Student: How does a small protein cover a site where greasy leucines and phenylalanines lie among lysines and arginines that need water or a polar partner? The target is an EAL domain-containing protein from Vibrio cholerae, and the binder has 88 residues.

Target: MLKNISFFRLQPIVKISNGKVLNYGHEVLVNLSHIKSDELEDYFSNLSLFHYRNLFKLQLSLFSRFDGHFFINAPVEIFLSDFKFDTLFLNAKSNIKNNISIEIQDADVLLTLSDVDLSIVRKKILMLQNHGVNVWLDDADDRFLGVAIYLSVHGIKIDKTIVWSVDDLSYISEAYSNVGVSVLAEGIESIFHFNKLIPANIYFAQGYFWPEIHLDLHGKLY

Starting binder: MKKLTEDQREALLELLEELVEEVLTDDDDVIGMYYIADDAEEGDKELKEILEELKEKFEELGVAVEIAKAYKIFDSDYGLIEIEAYKK

The predicted pose of the binder on its target:
Amino acid sequence: MLKNISFFRLQPIVKISNGKVLNYGHEVLVNLSHIKSDELEDYFSNLSLFHYRNLFKLQLSLFSRFDGHFFINAPVEIFLSDFKFDTLFLNAKSNIKNNISIEIQDADVLLTLSDVDLSIVRKKILMLQNHGVNVWLDDADDRFLGVAIYLSVHGIKIDKTIVWSVDDLSYISEAYSNVGVSVLAEGIESIFHFNKLIPANIYFAQGYFWPEIHLDLHGKLY
Amino acid sequence: MKKLTEDQREALLELLEELVEEVLTDDDDVIGMYYIADDAEEGDKELKEILEELKEKFEELGVAVEIAKAYKIFDSDYGLIEIEAYKK
């Protein structure tokens, strides 16, 4: 049951530019006080479309009103549904460009869609990006190159299990960079993980190396 | 304080109908969701009035709908309102 929001978890996303690590944005996650912290991931992975639509609406409505760059998770089903993205832009406080990015949290689903359904997703991604809302594929690897090109996504996120197990990430990152798709590495928890990024031309990262920040319902960061 | 426009009121009514349909089809006897109001105090007041108007309709369906929590969010005028529907 979607209830008892206690605070938002803001996970830093960094950009590596000219030898410097810069803040790029934050991934927005929700804490529910009736769900144990180690059970939150399983809870949200089993959420109904009704609750995902409500949560997505909630996060967009709140964070489109803030200064900053926020990454909001959405399931593929949102793009296939009658969800109306246009009305969210009409309600946004100001310029939404560089304020909101969307992560497709279940990108594996894209590999199984019919050509018709994939074209529906593509149209909505193009509309969003035309309004300055970038779309990223979560948990992507080299299998997603074709669909990423077709959908014209802004970027992909490489899961921590790949980042941890593969010594040379360039076989993924170079394929995407050659077609203008940004690459973000997840699960950066140590200098050893971080040191894989520059040699592979990976310039976006997140992980416990940059601790998450909590935003309470009064707007206090802690 | 700014009252809901007619379009905003219609959108809220559609949201409440979706919530009632969801609780009637769900395995659980209670379903919750969130409503964001441009003004927390006015949004809470108008939602209570709407829920009172619809009370008999919802009771005929075997459902009660209530505001579980309502508060200003981020020290702003915006309201974060938790709504719950109960299957009898």
């Amino acid at each position: 049951m979607l209830k008892n929001i206690s605070f938002f978890r803001l996970q830093p996303i960094v950009k590596i530019s000219n030898g410097k690590v810069l803040n790029y944005g934050h991934e927005v996650l929700v804490n529910l006080s009736h769900i144990k912290s180690d059970e939150l991931e399983d809870y949200f992975s089993n959420l109904s479309l009704f609750h995902y639509r409500n949560l997505f609406k909630l996060q967009l409505s709140l964070f489109s009103r803030f200064d900053g760059h926020f990454f909001i998770n959405a399931p593929v089903e949102i793009f296939l549904s009658d969800f109306k993205f246009d009305t969210l832009f009409l309600n946004a406080k100001s310029n939404i460009k560089n304020n909101i990015s969307i992560e497709i949290q279940d990108a594996d689903v894209l590999l199984t869609l019919s050509d018709v359904d994939l074209s529906i997703v593509r149209k909505k991604i193009l509309m969003l990006q035309n309004h300055g809302v970038n779309v990223w594929l979560d948990d992507a690897d080299d299998r997603f190159l074709g669909v990423a090109i077709y959908l014209s996504v802004h970027g992909i996120k490489i899961d921590k299990t790949i980042v941890w197990s593969v010594d040379d990430l360039s076989y993924i990152s170079e394929a995407y960079s050659n077609v203008g798709v940004s690459v973000l590495a997840e699960g950066i928890e140590s200098i050893f993980h971080f040191n894989k990024l520059i040699p592979a031309n990976i310039y976006f990262a997140q992980g416990y190396f940059w601790p998450e920040i909590h935003l309470d319902l009064h707007g206090k960061l802690y | 304080m700014k009252k809901l426009t007619e379009d905003q009121r219609e959108a809220l009514l559609e949201l409440l109908e979706e919530l009632v349909e969801e609780v009637l089809t769900d395995d659980d006897d209670v379903i919750g969701m969130y409503y964001i109001a441009d003004d927390a105090e006015e949004g809470d007041k108008e939602l209570k009035e709407i829920l009172e108007e619809l009370k008999e309709k919802f009771e005929e369906l075997g459902v009660a709908v209530e505001i579980a929590k309502a508060y200003k969010i981020f020290d702003s005028d915006y309201g974060l309102i938790e709504i719950e529907a109960y299957k009898k």

Tutor: It has to balance burying oily surface against satisfying charges. The structures and binding effects here are all computed, and only experiments could confirm them.

Student: What about changing binder leucine 15 to aspartate, isoleucine 36 to valine and phenylalanine 74 to lysine?

Tutor: Leu15 has no steady contact, Ile36 meets target Leu58, Ser61 and Leu62, and loop residue Phe74 occupies a hydrophobic patch. Predicted binding is improved, making this the current lead. The pose shifts: Asp15 pairs with target Lys57, Val36 also reaches Arg65, and Lys72 and Lys74 form backbone hydrogen bonds with a target strand. Those polar contacts may help, but no change is isolated.

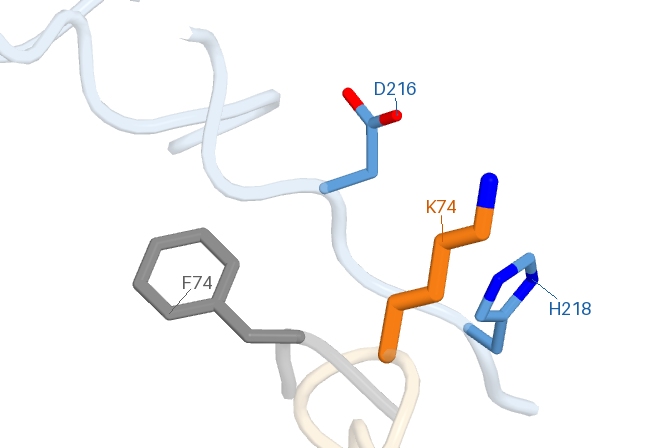
Phenylalanine 74 to lysine near target Asp216 and His218, old binder overlaid on the new pose, with old side chain gray, new orange and target blue. In every panel, a dashed line is a polar contact in that particular model; some don't hold up in repeat predictions, and the text doesn't count them.

Student: And alanine 68 to isoleucine with lysine 72 to tyrosine?

Tutor: In the binder's second strand, Ala68 lacks steady contact and Lys72 pairs backbones with target His218. Predicted binding is reduced. Ile68 gains nothing and Tyr72 only grazes His218, suggesting poorer strand pairing.

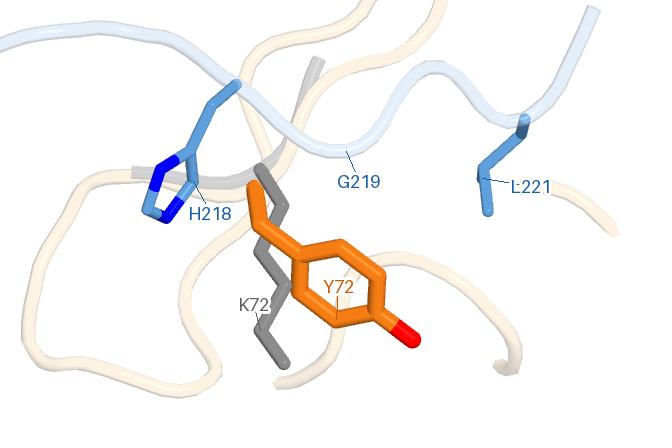
Lysine 72 to tyrosine near target His218, Gly219 and Leu221.

Student: Aspartate 38 to glutamate, lysine 48 to glutamate and alanine 70 to valine?

Tutor: Asp38 forms a salt bridge with target Arg65, while Lys48 brushes target Tyr222 and Ala70 rests against it. The calculation disfavors this mutant. Glu48 hydrogen-bonds to Tyr222, but Val70 leaves that ring and Glu38 loses the bridge, probably outweighing the gain.

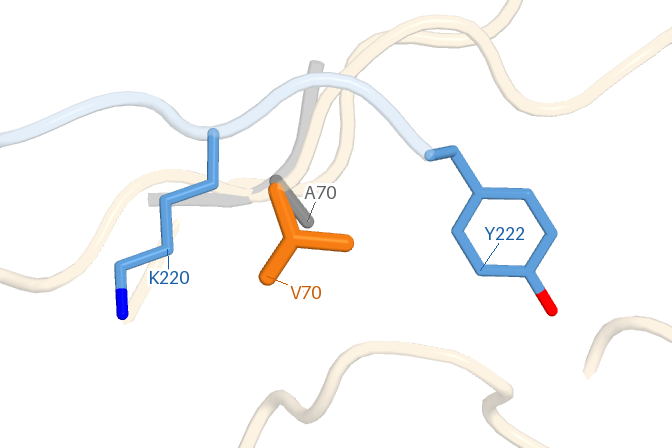
Alanine 70 to valine near target Lys220 and Tyr222.

Student: Aspartate 38 to glutamate with glutamate 82 to glutamine?

Tutor: Asp38 holds that bridge, and third-strand Glu82 contacts target Lys3 and the Asn4 backbone. This is expected to be a much weaker binder. Glu38 touches target Arg65 without bridging, and Gln82 hardly engages. The longer acid at 38 may place its charge poorly in both mutants.

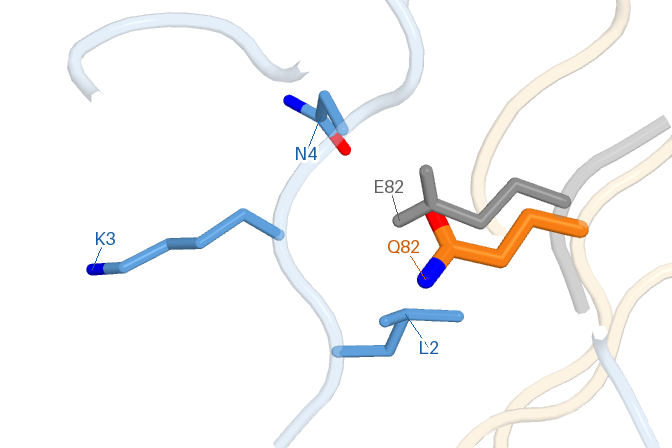
Glutamate 82 to glutamine near target Leu2, Lys3 and Asn4.

Student: What about glutamate 82 to tyrosine alone?

Tutor: Replacing that same glutamate is predicted to stabilize the complex, and the change is kept. Tyr82 only skims target Leu2 and other contacts disappear, so the contacts do not explain the gain.

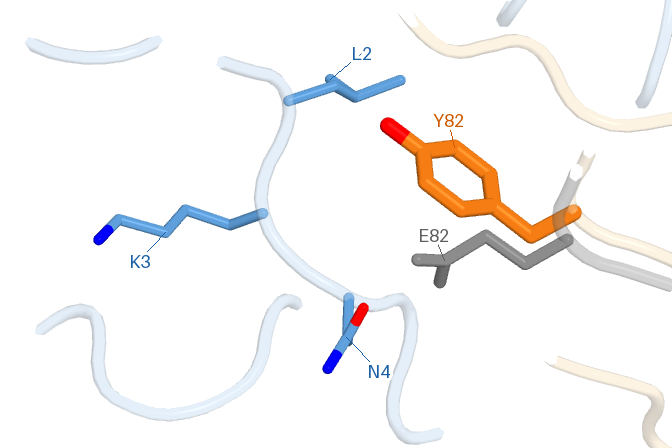
Glutamate 82 to tyrosine near target Leu2, Lys3 and Asn4.

Student: Methionine 33 to isoleucine and tyrosine 71 to lysine?

Tutor: Met33 now lies against target Phe50 and Asn54, and Tyr71 against target Leu217, His218 and Gly219. The calculation favors the pair, and both carry forward. Ile33 keeps the same partners, while Lys71 loses His218. Branched isoleucine may suit the binder's first strand, though either change could be responsible.

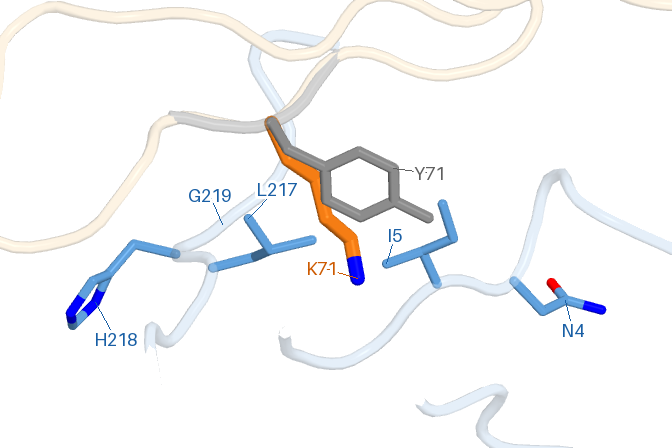
Tyrosine 71 to lysine near target Leu217, His218 and Gly219.

Student: Aspartate 7 to serine and glutamine 8 to phenylalanine?

Tutor: In the binder's first helix, Asp7 grazes target Leu90 and Gln8 hydrogen-bonds to target Asn91. Predicted binding is reduced. Neither replacement makes steady contact, and losing glutamine's hydrogen-bonding amide is a plausible cause.

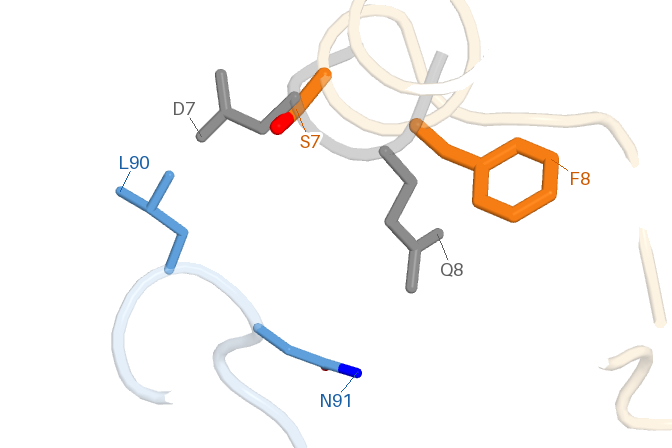
Aspartate 7 to serine and glutamine 8 to phenylalanine near target Leu90 and Asn91.

Student: Glutamate 22 to valine, tyrosine 34 to glutamine and alanine 40 to tyrosine?

Tutor: Glu22 rests on target Phe50, Tyr34 nestles among target Leu2, Lys3, Ile5 and Leu58, and Ala40 brushes target Leu221. Predicted binding is sharply reduced. No reliable arrangement emerges, so blaming the lost ring would be a guess.

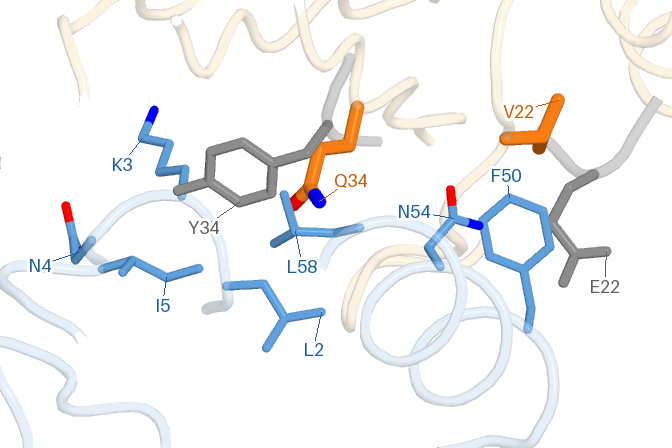
Tyrosine 34 to glutamine and glutamate 22 to valine, overlaid on the earlier pose near target Ile5, Phe50 and Leu58.

Student: Tyrosine 34 to tryptophan and aspartate 75 to glycine?

Tutor: Tyr34 fills that niche, while Asp75 has no steady partner. This mutant is expected to be a stronger binder and becomes the current lead. Trp34 retains the packing and adds a backbone hydrogen bond to target Asn54, and binder Val36 regains target Leu58. The larger ring may fit better, though Gly75, without contacts, could ease its loop.

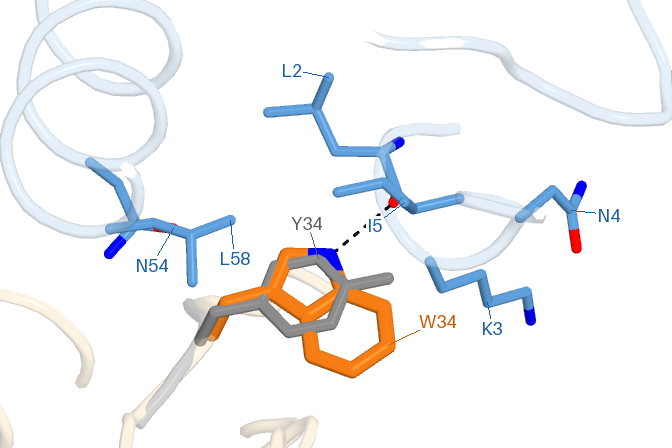
Tyrosine 34 to tryptophan near target Leu2, Ile5, Asn54 and Leu58.

Student: Isoleucine 31 to alanine and tyrosine 78 to threonine?

Tutor: Ile31 touches target Phe50, and Tyr78 covers target Leu62, Arg65 and Phe66. The pair is predicted to destabilize the complex. Both smaller side chains scarcely reach the target, probably leaving hydrophobic surface uncovered.

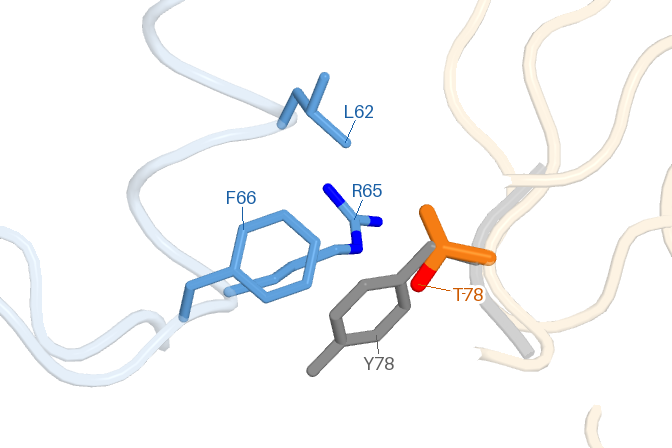
Tyrosine 78 to threonine near target Leu62, Arg65 and Phe66.

Student: Alanine 37 to tryptophan?

Tutor: Ala37 just brushes target Arg65. The calculation disfavors the change. Trp37 engages no further, while binder Val36 loses target Leu58 and binder Lys71 loses target Leu217, suggesting that the bulk disturbs packing elsewhere.

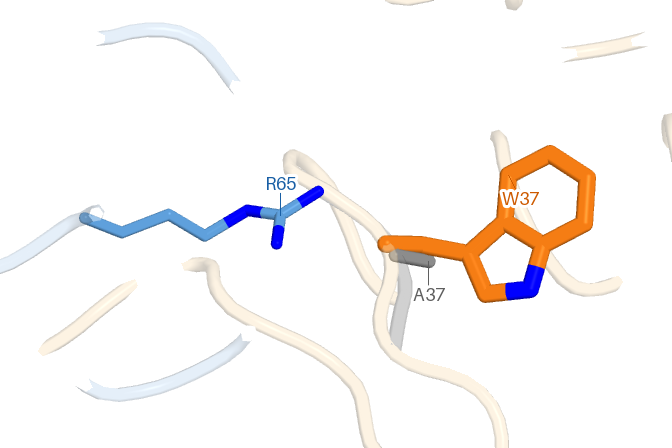
Alanine 37 to tryptophan near target Arg65.

Student: Aspartate 44 to glutamate, lysine 69 to glutamate and lysine 74 to proline?

Tutor: Asp44 hydrogen-bonds to target Tyr222, Lys69 contacts target Lys3, Asn4 and Leu221, and Lys74 pairs backbones with target Asp216. Predicted binding is greatly reduced. Nearly all those contacts vanish, and Pro74 meets target Gly219 instead. Proline lacks a backbone NH, which may hinder pairing, but all three changes could contribute.

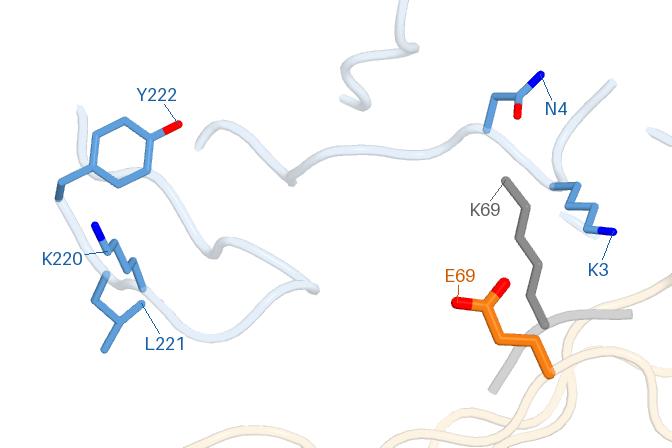
Lysine 69 to glutamate near target Lys3, Asn4 and Leu221.

Student: Glutamate 18 to isoleucine and glutamate 22 to proline?

Tutor: Glu18 skims target Phe50 and Arg53, and Glu22 leans on Phe50. A far weaker binder is expected. Both replacements make only glancing contact, and proline may distort the binder's first helix.

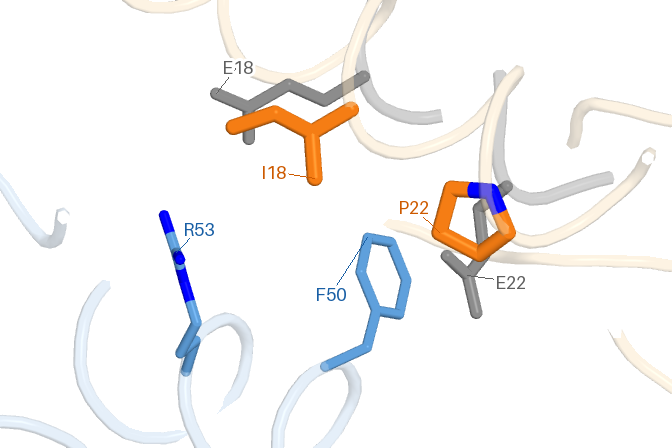
Glutamate 18 to isoleucine and glutamate 22 to proline near target Phe50 and Arg53.

Student: Leucine 19 to isoleucine, glutamate 22 to glutamine and lysine 74 to serine?

Tutor: Leu19 grazes target Phe50, Glu22 rests on it, and Lys74 lies along target Asp216 and His218. Predicted binding is reduced. Ile19 and Gln22 keep similar contacts and Ser74 adds hydrogen bonds. Losses elsewhere, including binder Glu14's salt bridge to target Lys84, may outweigh them.

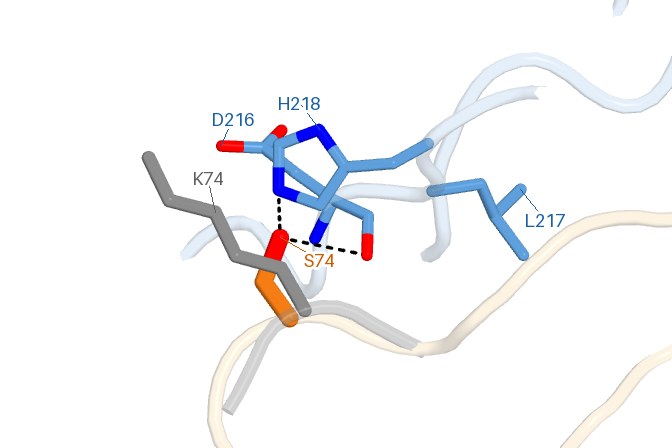
Lysine 74 to serine near target Asp216, Leu217 and His218.

Student: Glutamate 22 to valine with isoleucine 67 to phenylalanine?

Tutor: Glu22 meets target Phe50, and Ile67 meets target Tyr222. The calculation strongly disfavors this mutant and cannot place it reliably. Both mutants with Val22, a poor helix former, behave this way, which casts suspicion on it without isolating it.

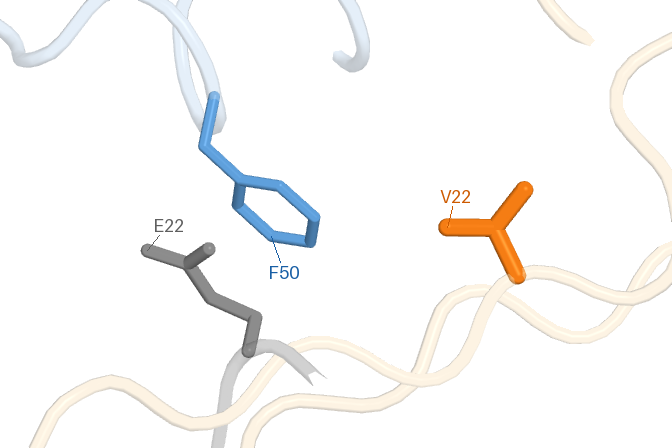
Glutamate 22 to valine, overlaid on the earlier pose near target Phe50.

Student: Aspartate 15 to threonine and valine 36 to tryptophan?

Tutor: Asp15 bridges to target Lys57, and Val36 sits against target Leu58, Ser61, Leu62 and Arg65. The pair is predicted to destabilize the complex severely. Thr15 loses the bridge, Trp36 misses Leu58, and binder Tyr78 loses Leu62. Lost charge pairing and crowding are both plausible causes.

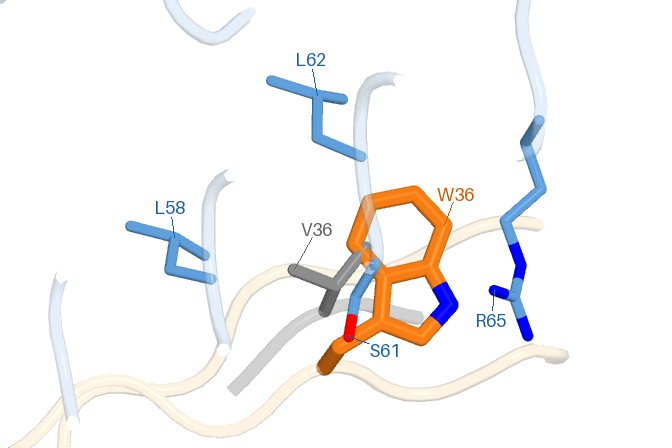
Valine 36 to tryptophan near target Leu58, Ser61, Leu62 and Arg65.

Student: Tyrosine 82 to leucine?

Tutor: In the current lead, Tyr82 lies against target Lys3. The mutant is expected to be a weaker binder. Leu82 keeps that contact, but binder Trp34 and Lys69 lose some packing, so the ring may support its neighbors.

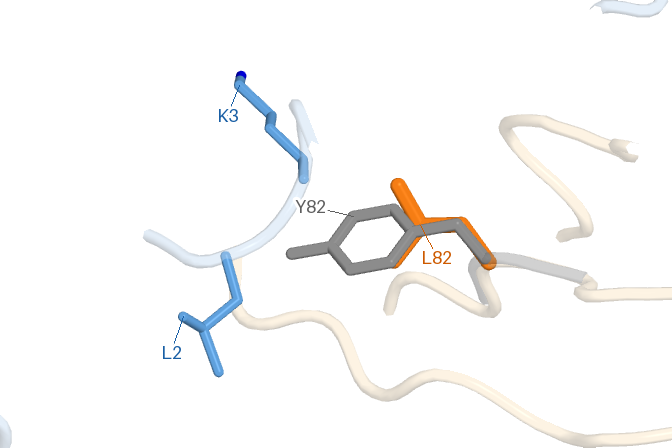
Tyrosine 82 to leucine near target Leu2 and Lys3.

Student: Isoleucine 33 to valine and isoleucine 67 to leucine?

Tutor: Ile33 touches target Phe50 and Asn54, and Ile67 touches target Tyr222. Predicted binding is greatly reduced. Both replacements keep their partners, yet binder Tyr78 and Leu80 lose target Leu62. The sheet may settle differently, but local contacts do not explain so large an effect.

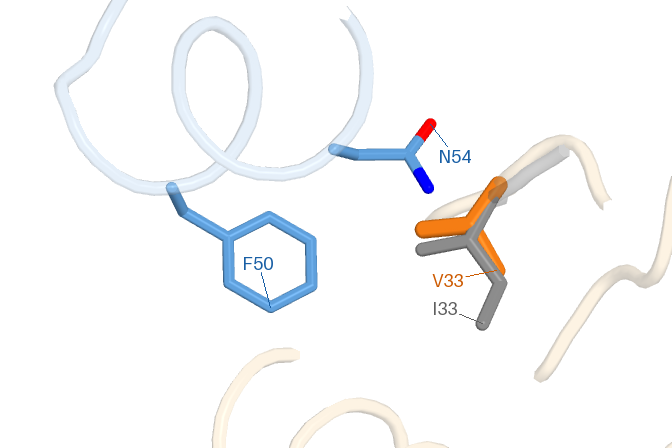
Isoleucine 33 to valine near target Phe50 and Asn54.

Student: Which design comes out best?

Tutor: The current lead, with Asp15, Ile33, Trp34, Val36, Lys71, Lys74, Gly75 and Tyr82. Its predicted binding is greatly improved over the start, and its interface is modelled with confidence.

Final binder: MKKLTEDQREALLEDLEELVEEVLTDDDDVIGIWYVADDAEEGDKELKEILEELKEKFEELGVAVEIAKAKKIKGSDYGLIYIEAYKK

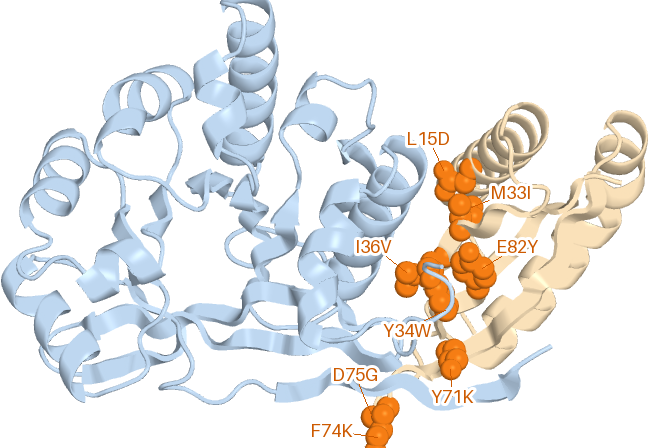
The final complex, target pale blue and binder pale orange, with changed side chains as orange spheres.

Student: So what does this target want?

Tutor: The predictions favor a hydrophobic center on the binder: a large aromatic at 34 against target Ile5 and Leu58, compact valine at 36, isoleucines at 31 and 33 on target Phe50, and Ile73, Tyr78 and Leu80 around target Leu62. They also favor backbone pairing from binder positions 68, 70, 72 and 74 to target residues 216 to 222.

Around that center, they prefer aspartates at 15 and 38 facing target Lys57 and Arg65, Gln8 by target Asn91, Glu22 on target Phe50, Ile67 on target Tyr222, and Lys69 and Tyr82 by target Lys3. They argue against tryptophan at 36 or 37, proline at 22 or 74, valine at 22, and smaller side chains at 31, 34 or 78, although most of those warnings come from changes made together.